The target was a YqcC-like domain-containing protein from Marinobacterium. Its site combined a largely hydrophobic helical surface with the neighboring loops.

Target sequence: MTPAQQILPILMDIEREMRALELWSESMPDAEALMSQQPFCIDTLDFHEWVQWLLLPRLQHIVLEQLPLPESCSVAPMAEEAFKQISDDTGCLLQLLEELDRAVTDAS

Starting nanobody (VHH): EVQLVESGGGVVQPGRSLRLSCAASGFTLVDYRMHWVRQAPGKGLEWIGNILLPWLTKYNPSLKSLVTISRDDSTNTLYLQMNSLRAEDTAIYYCAKGERDGFTSKGSGGLDYWGKGTLVTVSS

Folding the sequences together gives this model.
Amino acid sequence: MTPAQQILPILMDIEREMRALELWSESMPDAEALMSQQPFCIDTLDFHEWVQWLLLPRLQHIVLEQLPLPESCSVAPMAEEAFKQISDDTGCLLQLLEELDRAVTDAS
Amino acid sequence: EVQLVESGGGVVQPGRSLRLSCAASGFTLVDYRMHWVRQAPGKGLEWIGNILLPWLTKYNPSLKSLVTISRDDSTNTLYLQMNSLRAEDTAIYYCAKGERDGFTSKGSGGLDYWGKGTLVTVSS
């Protein structure tokens, strides 16, 4: 199974789950916020905004352009901490992010 | 090894446009923030702008109407398009690699790699 065949379905499932949890926005953050130099744009974005506008589009770009995958991906630990503030059940979303971390890291 | 090789400089007449290239090897552009910087004779470094993803760029406000940064991730090449060149745009132009890993909380302090630069001379 190619990296694209493994990773793209996970990205689509993450978007679907984020929409179901109302963590998906139609309004793109300012470019300055998206270009923060802090890990996960922690100073300018909520974690789910970073996922929507940076993580998912970047990985989609990498996979569709057949570019080399990052050497490692470790998004799920940060997601677990960030989602503690969300009253809805985020377990499925966390599992999908764990699957993404493994798929990217193993394929790299 | 990380290498950045700028090209496309030379002598150009005022009012002309010029596109500089930066060929990167030893790393993948899509994983890093890339910068263009220039240094005019006898002056300090001036930041031109950077690019994080093909659709995410930021520019020095004083230059934003004159320059465009782009890149081709499939050829691992960064570009700087400059328009309506003036004598004050005479400088050595450098591309630089920022260090950023957006897929992990782990960071290694920023370490910029710089190319050797390409000279642009705007002269009538």
């Amino acid at each position: 199974m190619t990296p694209a065949q493994q990773i793209l379905p996970i990205l689509m499932d993450i978007e679907r789950e984020m929409r179901a949890l109302e963590l998906w926005s139609e309004s793109m953050p300012d470019a300055e916020a998206l270009m923060s130099q802090q890990p996960f744009c922690i100073d300018t974005l909520d974690f789910h905004e970073w996922v929507q506008w940076l993580l998912l589009p970047r990985l989609q770009h990498i996979v569709l352009e057949q570019l080399p995958l990052p050497e490692s991906c470790s998004v799920a630990p940060m997601a677990e901490e960030a989602f503690k503030q969300i009253s809805d059940d985020t377990g499925c979303l966390l599992q999908l992010l764990e699957e993404l971390d493994r798929a990217v890291t193993d394929a790299s | 090894e990380v290498q950045l090789v700028e090209s496309g400089g030379g002598v150009v007449q005022p009012g002309r446009s010029l596109r500089l290239s930066c060929a990167a090897s030893g790393f993948t552009l899509v994983d890093y923030r890339m910068h263009w910087v220039r240094q005019a004779p006898g002056k300090g470094l001036e930041w031109i702008g950077n690019i994080l993803l093909p659709w995410l760029t930021k520019y020095n406000p004083s230059l934003k109407s004159l320059v465009t940064i782009s890149r081709d991730d499939s050829t691992n090449t960064l570009y700087l398009q400059m328009n309506s060149l003036r004598a004050e745009d005479t400088a050595i132009y450098y591309c630089a690699k920022g260090e950023r890993d957006g897929f992990t909380s782990k960071g290694s302090g920023g370490l910029d790699y710089w190319g050797k630069g390409t000279l642009v001379t705007v002269s009538s």

All structures and binding outcomes here came from computational prediction, not experiment. Numbering is sequential along each chain, without an antibody scheme. Each step changed the parent, meaning the best nanobody so far.

## Step 1: position 100

Asparagine in place of Arg100 left the ranking essentially unchanged and was not kept. This CDR3 arginine had no steady contact, whereas asparagine reached target Pro39. Contacts were both gained and lost elsewhere, perhaps canceling out.

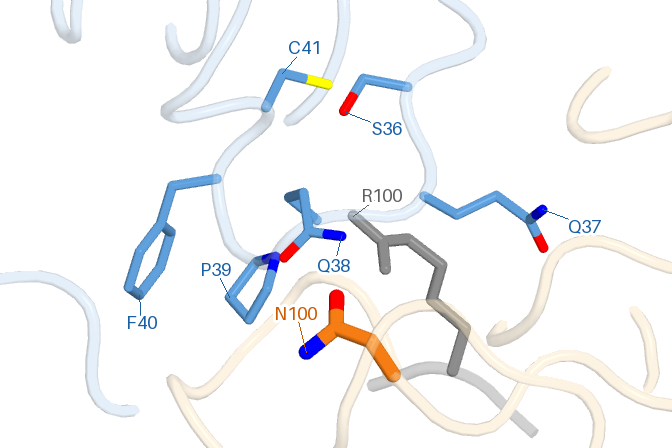
Asparagine (orange) in place of Arg100 (gray), with target Gln37, Pro39 and Phe40 in blue. The close-ups each come from a single predicted structure, whose polar contacts are dashed; the text counts only contacts that most of the models share.

## Step 2: position 30

Glutamate in place of Val30 ranked far lower. The CDR1 valine had rested against target Ile62 and Leu67, and the variant could not be placed reliably. A charge probably suited that greasy patch poorly.

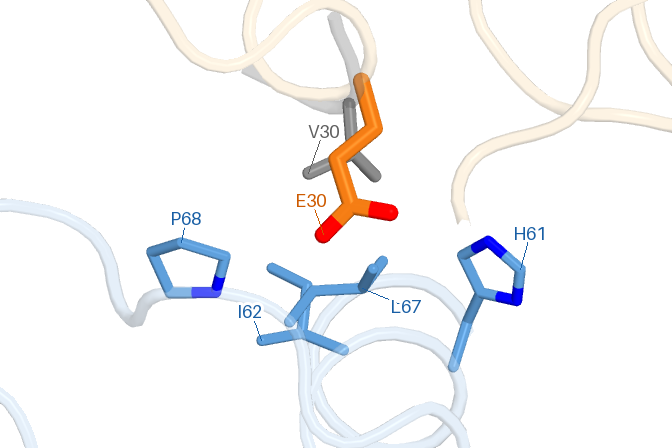
Glutamate in place of Val30, overlaid on the parent's pose, with target Ile62 and Leu67.

## Step 3: positions 56, 103 and 104

Tyrosine in place of Leu56, glutamine in place of Phe103 and isoleucine in place of Thr104 were predicted to diminish binding sharply. No dependable pose emerged. Leu56 had covered target Leu34 and Met35, while Phe103 had lain among target Leu55, Arg58, Leu59, Pro70 and Cys73. Thr104 had been peripheral, but no single change could be blamed.

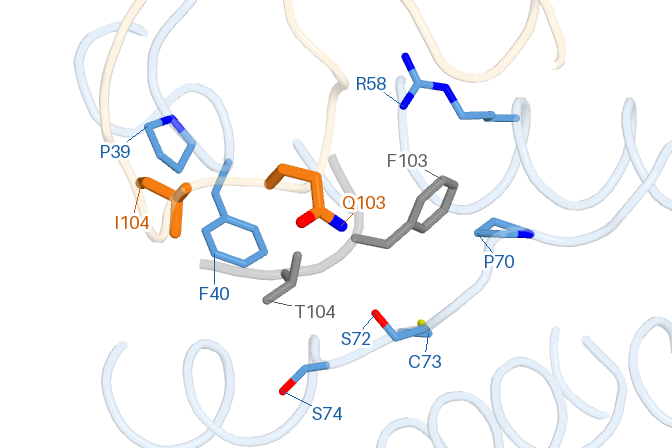
Glutamine and isoleucine in place of Phe103 and Thr104, overlaid on the parent's pose, with target Pro70 and Cys73.

## Step 4: position 33

Valine in place of Arg33 underperformed in silico, leaving the pose uncertain. The CDR1 arginine had met target Gln37 and hydrogen-bonded to the backbone of target Met35 and Ser36, bonds that a valine side chain cannot make.

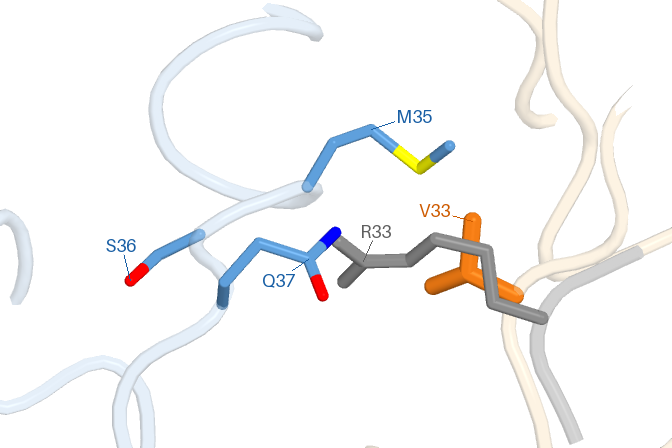
Valine in place of Arg33, with target Met35, Ser36 and Gln37.

## Step 5: position 56

Tryptophan in place of Leu56 was predicted to destabilize the complex greatly. No reliable arrangement was found, possibly because the indole was too bulky for this CDR2 spot against target Leu34 and Met35.

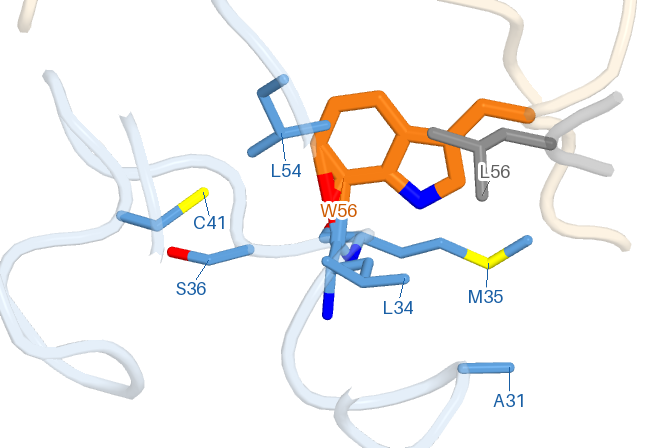
Tryptophan in place of Leu56, with target Leu34 and Met35.

## Step 6: position 53

With isoleucine in place of Leu53, the design ranked lower and its placement became doubtful. The CDR2 leucine had leaned on target Arg58. Both side chains being hydrophobic, their different branching was the likely cause.

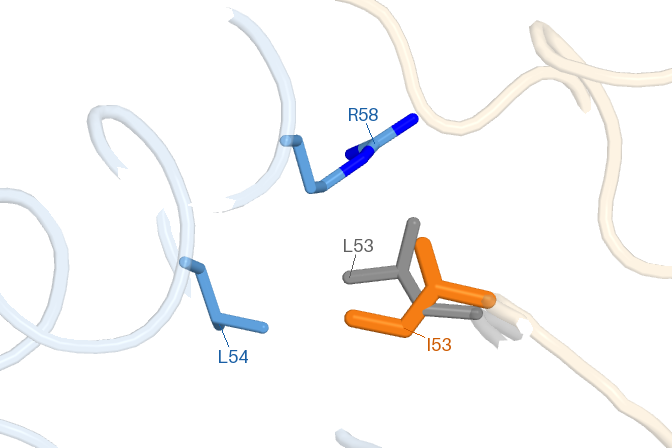
Isoleucine in place of Leu53, with target Leu54 and Arg58.

## Step 7: position 102

Phenylalanine in place of Gly102 was predicted to boost binding greatly, and this design became the parent. Glycine had only grazed the target, whereas the new CDR3 ring settled against target Trp50, Leu54, Leu55 and Arg58. It apparently buried hydrophobic surface that had gone unused. Next door, binder Phe103 also gained contact with target Ile62.

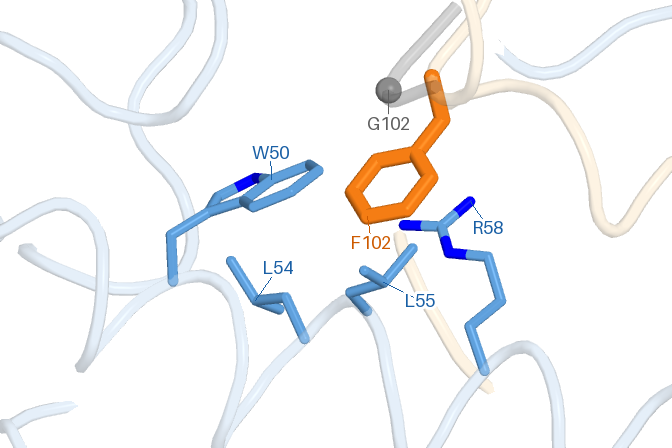
Phenylalanine in place of Gly102, with target Trp50, Leu54, Leu55 and Arg58.

## Step 8: positions 32, 52 and 58

Tryptophan in place of Tyr32, asparagine in place of Leu52 and glycine in place of Lys58 together ranked far lower. Asparagine kept contact with target Met35 but traded packing against target Arg58 for hydrogen bonds. The other two positions were marginal before and after, so the contacts did not clearly explain the drop.

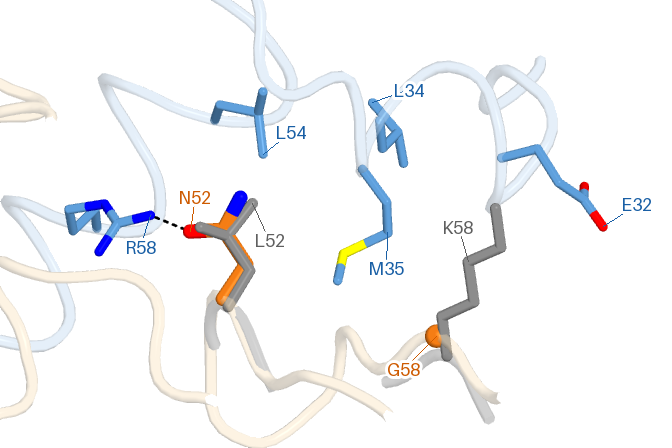
Asparagine and glycine in place of Leu52 and Lys58, with target Glu32, Met35 and Arg58.

## Step 9: positions 56, 103 and 109

Serine in place of Leu56, with histidine in place of both Phe103 and Gly109, badly underperformed in silico. The pose was unresolved. Two hydrophobic contact residues had turned polar, a plausible cost, though inseparable from that of enlarging the glycine near target Gln37.

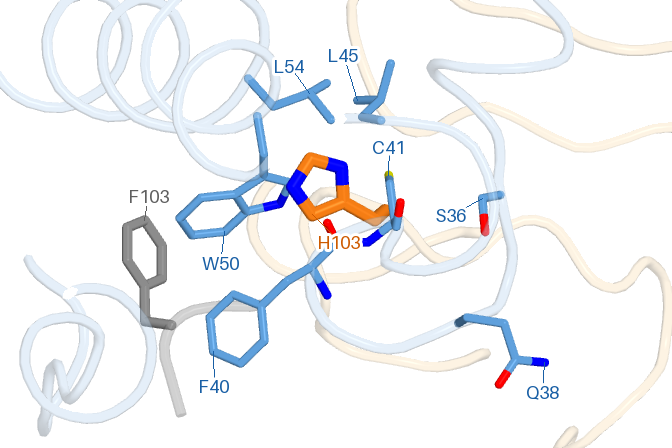
Histidine in place of Phe103, overlaid on the parent's pose, with target Phe40, Trp50 and Leu54.

## Step 10: position 52

Isoleucine in place of Leu52 ranked higher and was carried forward. This CDR2 position still touched target Met35, while its packing against target Arg58 gave way to a backbone hydrogen bond. Branching nearer the main chain may have helped position that bond.

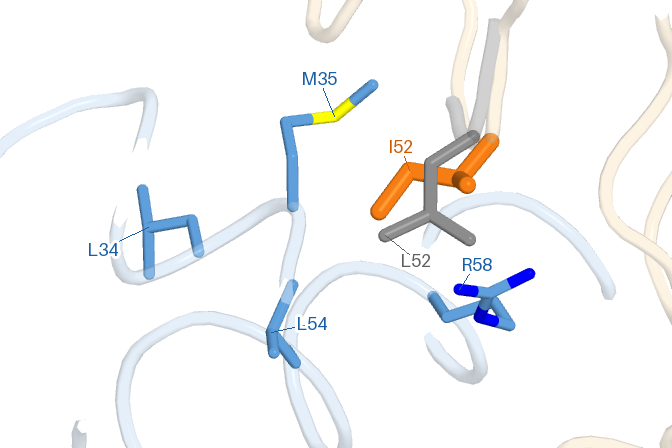
Isoleucine in place of Leu52, with target Met35 and Arg58.

## Step 11: positions 52, 100 and 103

Valine in place of Ile52, with tyrosine in place of both Arg100 and Phe103, was predicted to destabilize the complex severely. Valine preserved the old contacts, Tyr100 bonded to the backbone of target Phe40 instead of Gln37, and Tyr103 lost target Ile62. A hydroxyl in hydrophobic surroundings may have hurt, but that change was not isolated.

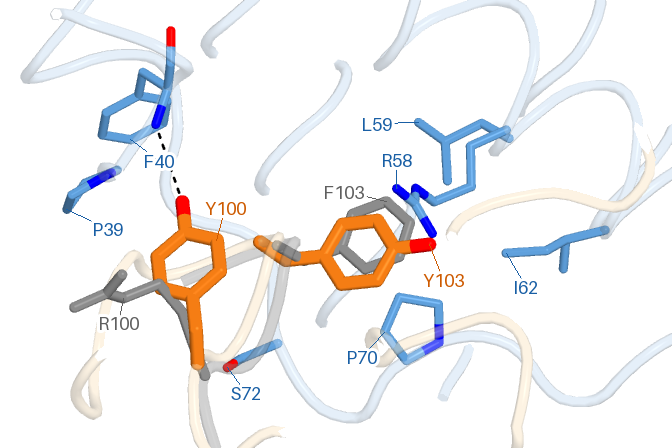
Tyrosines in place of Phe103 and Arg100, with target Pro39, Phe40, Ile62 and Pro70.

## Step 12: position 109

Alanine in place of Gly109 ranked far lower. Glycine had merely brushed target Gln37, and alanine made no steady contact. Elsewhere, binder Ile52 lost its backbone bond and Arg100 lost its hold on target Gln37 and Pro39, although binder Asp101 gained a salt bridge to target Arg58. The extra methyl may have reshaped CDR3.

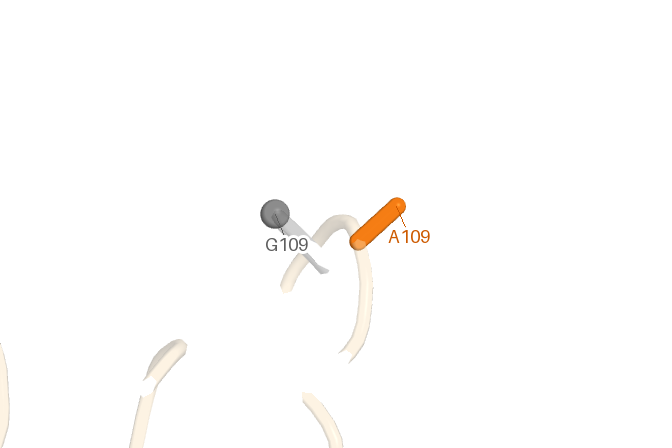
Alanine in place of Gly109, with the parent overlaid on the new pose and no target residue close enough to draw.

## Step 13: positions 98, 101 and 105

Serine in place of Gly98, glutamine in place of Asp101 and glycine in place of Ser105 outperformed the parent in silico, and all three were kept. Positions 98 and 101 had no steady contact before or after, and position 105 loosened its contact with target Phe40. These contacts did not explain the gain, which might have reflected CDR3 conformation or charge.

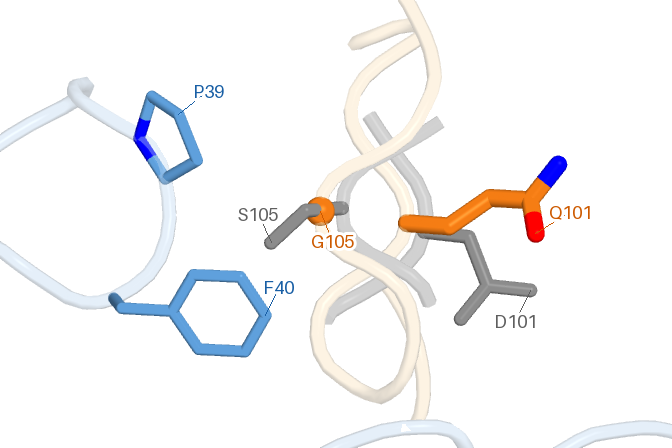
Glycine and glutamine in place of Ser105 and Asp101, with target Pro39 and Phe40.

## Step 14: position 103

Proline in place of Phe103 was predicted to diminish binding drastically. Of the ring's broad contacts, only target Pro70 remained, and the backbone bond to target Ser74 vanished. Proline's small size and constrained backbone, which lacks an amide hydrogen, probably both mattered.

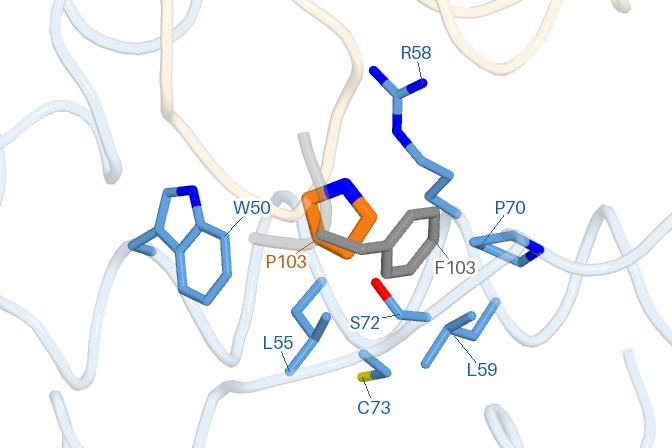
Proline in place of Phe103, with target Leu55, Leu59, Pro70 and Cys73.

## Step 15: position 100

Asparagine in place of Arg100, tried on the current parent, ranked lower. Arginine by now lay against target Pro39 and bonded to the backbone of target Gln37, which the shorter asparagine scarcely reached. Unlike in step 1, there were contacts to lose, which likely explained the difference.

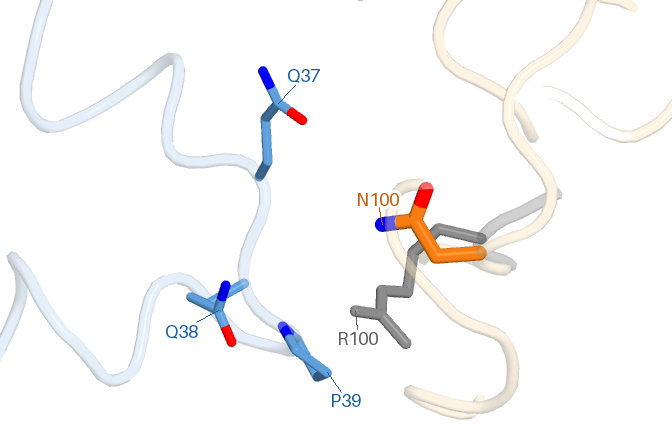
Asparagine in place of Arg100, with target Gln37, Gln38 and Pro39.

## Step 16: positions 31, 58 and 102

Asparagine in place of Asp31, with leucine in place of both Lys58 and Phe102, underperformed heavily in silico. Asn31 settled against target Pro70, and Leu58 exchanged a salt bridge with target Glu32 for contact with target Met35. Leu102 only skimmed the surface. The lost charge pair and ring packing plausibly outweighed the gains.

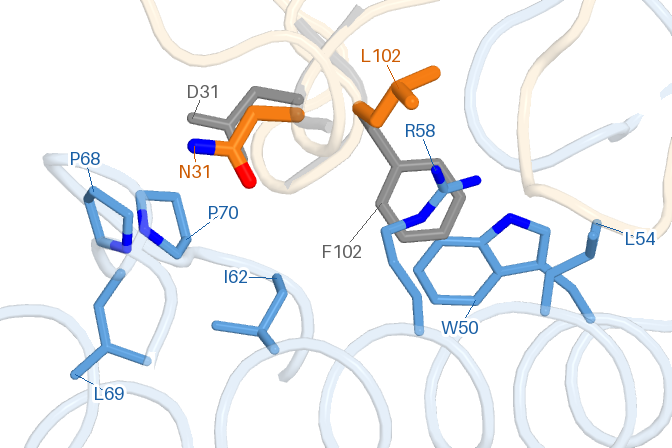
Leucine and asparagine in place of Phe102 and Asp31, with target Trp50, Arg58 and Pro70.

## Step 17: positions 31, 33 and 102

Asparagine in place of Asp31, glutamine in place of Arg33 and glycine in place of Phe102 ranked far lower, with no trustworthy pose. Asp31 had made only glancing contact. Removing the arginine's hydrogen bonds and the ring's packing probably hurt, in line with steps 4 and 7.

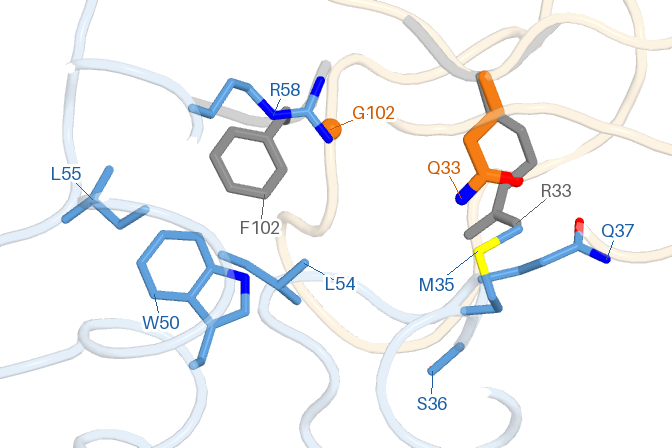
Glycine and glutamine in place of Phe102 and Arg33, overlaid on the parent's pose, with target Met35, Ser36 and Trp50.

## Step 18: position 102

Tryptophan in place of Phe102 was predicted to destabilize the complex strongly. It touched the same target residues, but binder Ile52 lost its backbone bond to target Arg58, and binder Lys58 its salt bridge to target Glu32. The larger ring may have nudged CDR2 out of position.

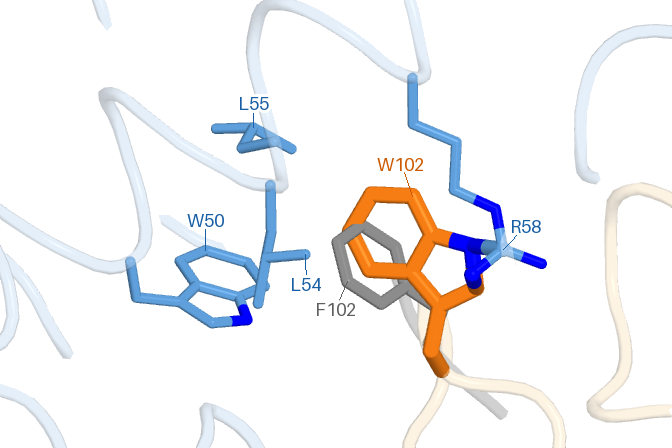
Tryptophan in place of Phe102, with target Trp50, Leu54, Leu55 and Arg58.

## Step 19: positions 50, 54 and 102

With tryptophan in place of Asn50, asparagine in place of Pro54 and valine in place of Phe102, the design ranked far lower and could not be placed with confidence. Added bulk near target Met35, loss of the proline against target His61, or removal of the ring could each have contributed.

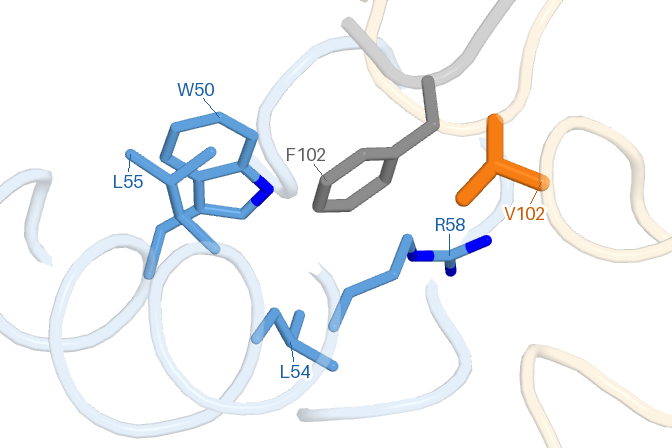
Valine in place of Phe102, overlaid on the parent's pose, with target Trp50, Leu54, Leu55 and Arg58.

## What the predictions favored

The best design came from step 13 and ranked far higher than the start, with a confidently predicted interface. It carried Ile52, Ser98, Gln101, Phe102 and Gly105.

Final sequence: EVQLVESGGGVVQPGRSLRLSCAASGFTLVDYRMHWVRQAPGKGLEWIGNIILPWLTKYNPSLKSLVTISRDDSTNTLYLQMNSLRAEDTAIYYCAKSERQFFTGKGSGGLDYWGKGTLVTVSS

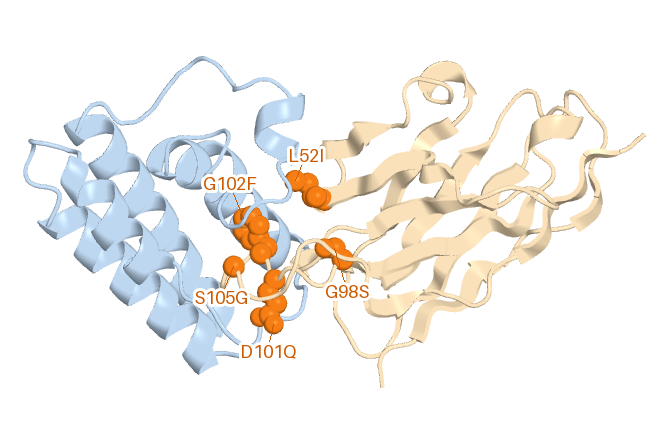
The final complex, with the target pale blue, the binder pale orange and side chains differing from the start as orange spheres.

The predictions favored two adjacent CDR3 phenylalanines on the target's hydrophobic surface. Phe102 covered target Trp50, Leu54 and Leu55, while Phe103 reached target Leu59, Ile62 and Pro70 and paired with the backbone of target Ser74. Around them, the binder did best with aliphatic side chains of particular shapes: Val30, Ile52, Leu53 and Leu56.

Long, basic side chains supplied polar contacts, with binder Arg33 and Arg100 bonding to the target backbone from Met35 to Gln37, and binder Lys58 pairing with target Glu32. Glycine was preferred at binder position 109, while Ser98, Gln101 and Gly105 were supported only as a group.

The predictions argued against a negative charge at binder position 30, shorter side chains at 33 or an engaged 100, isoleucine at 53, tryptophan at 56 or 102, and proline at 103. Every variant that gave up either phenylalanine ranked far lower.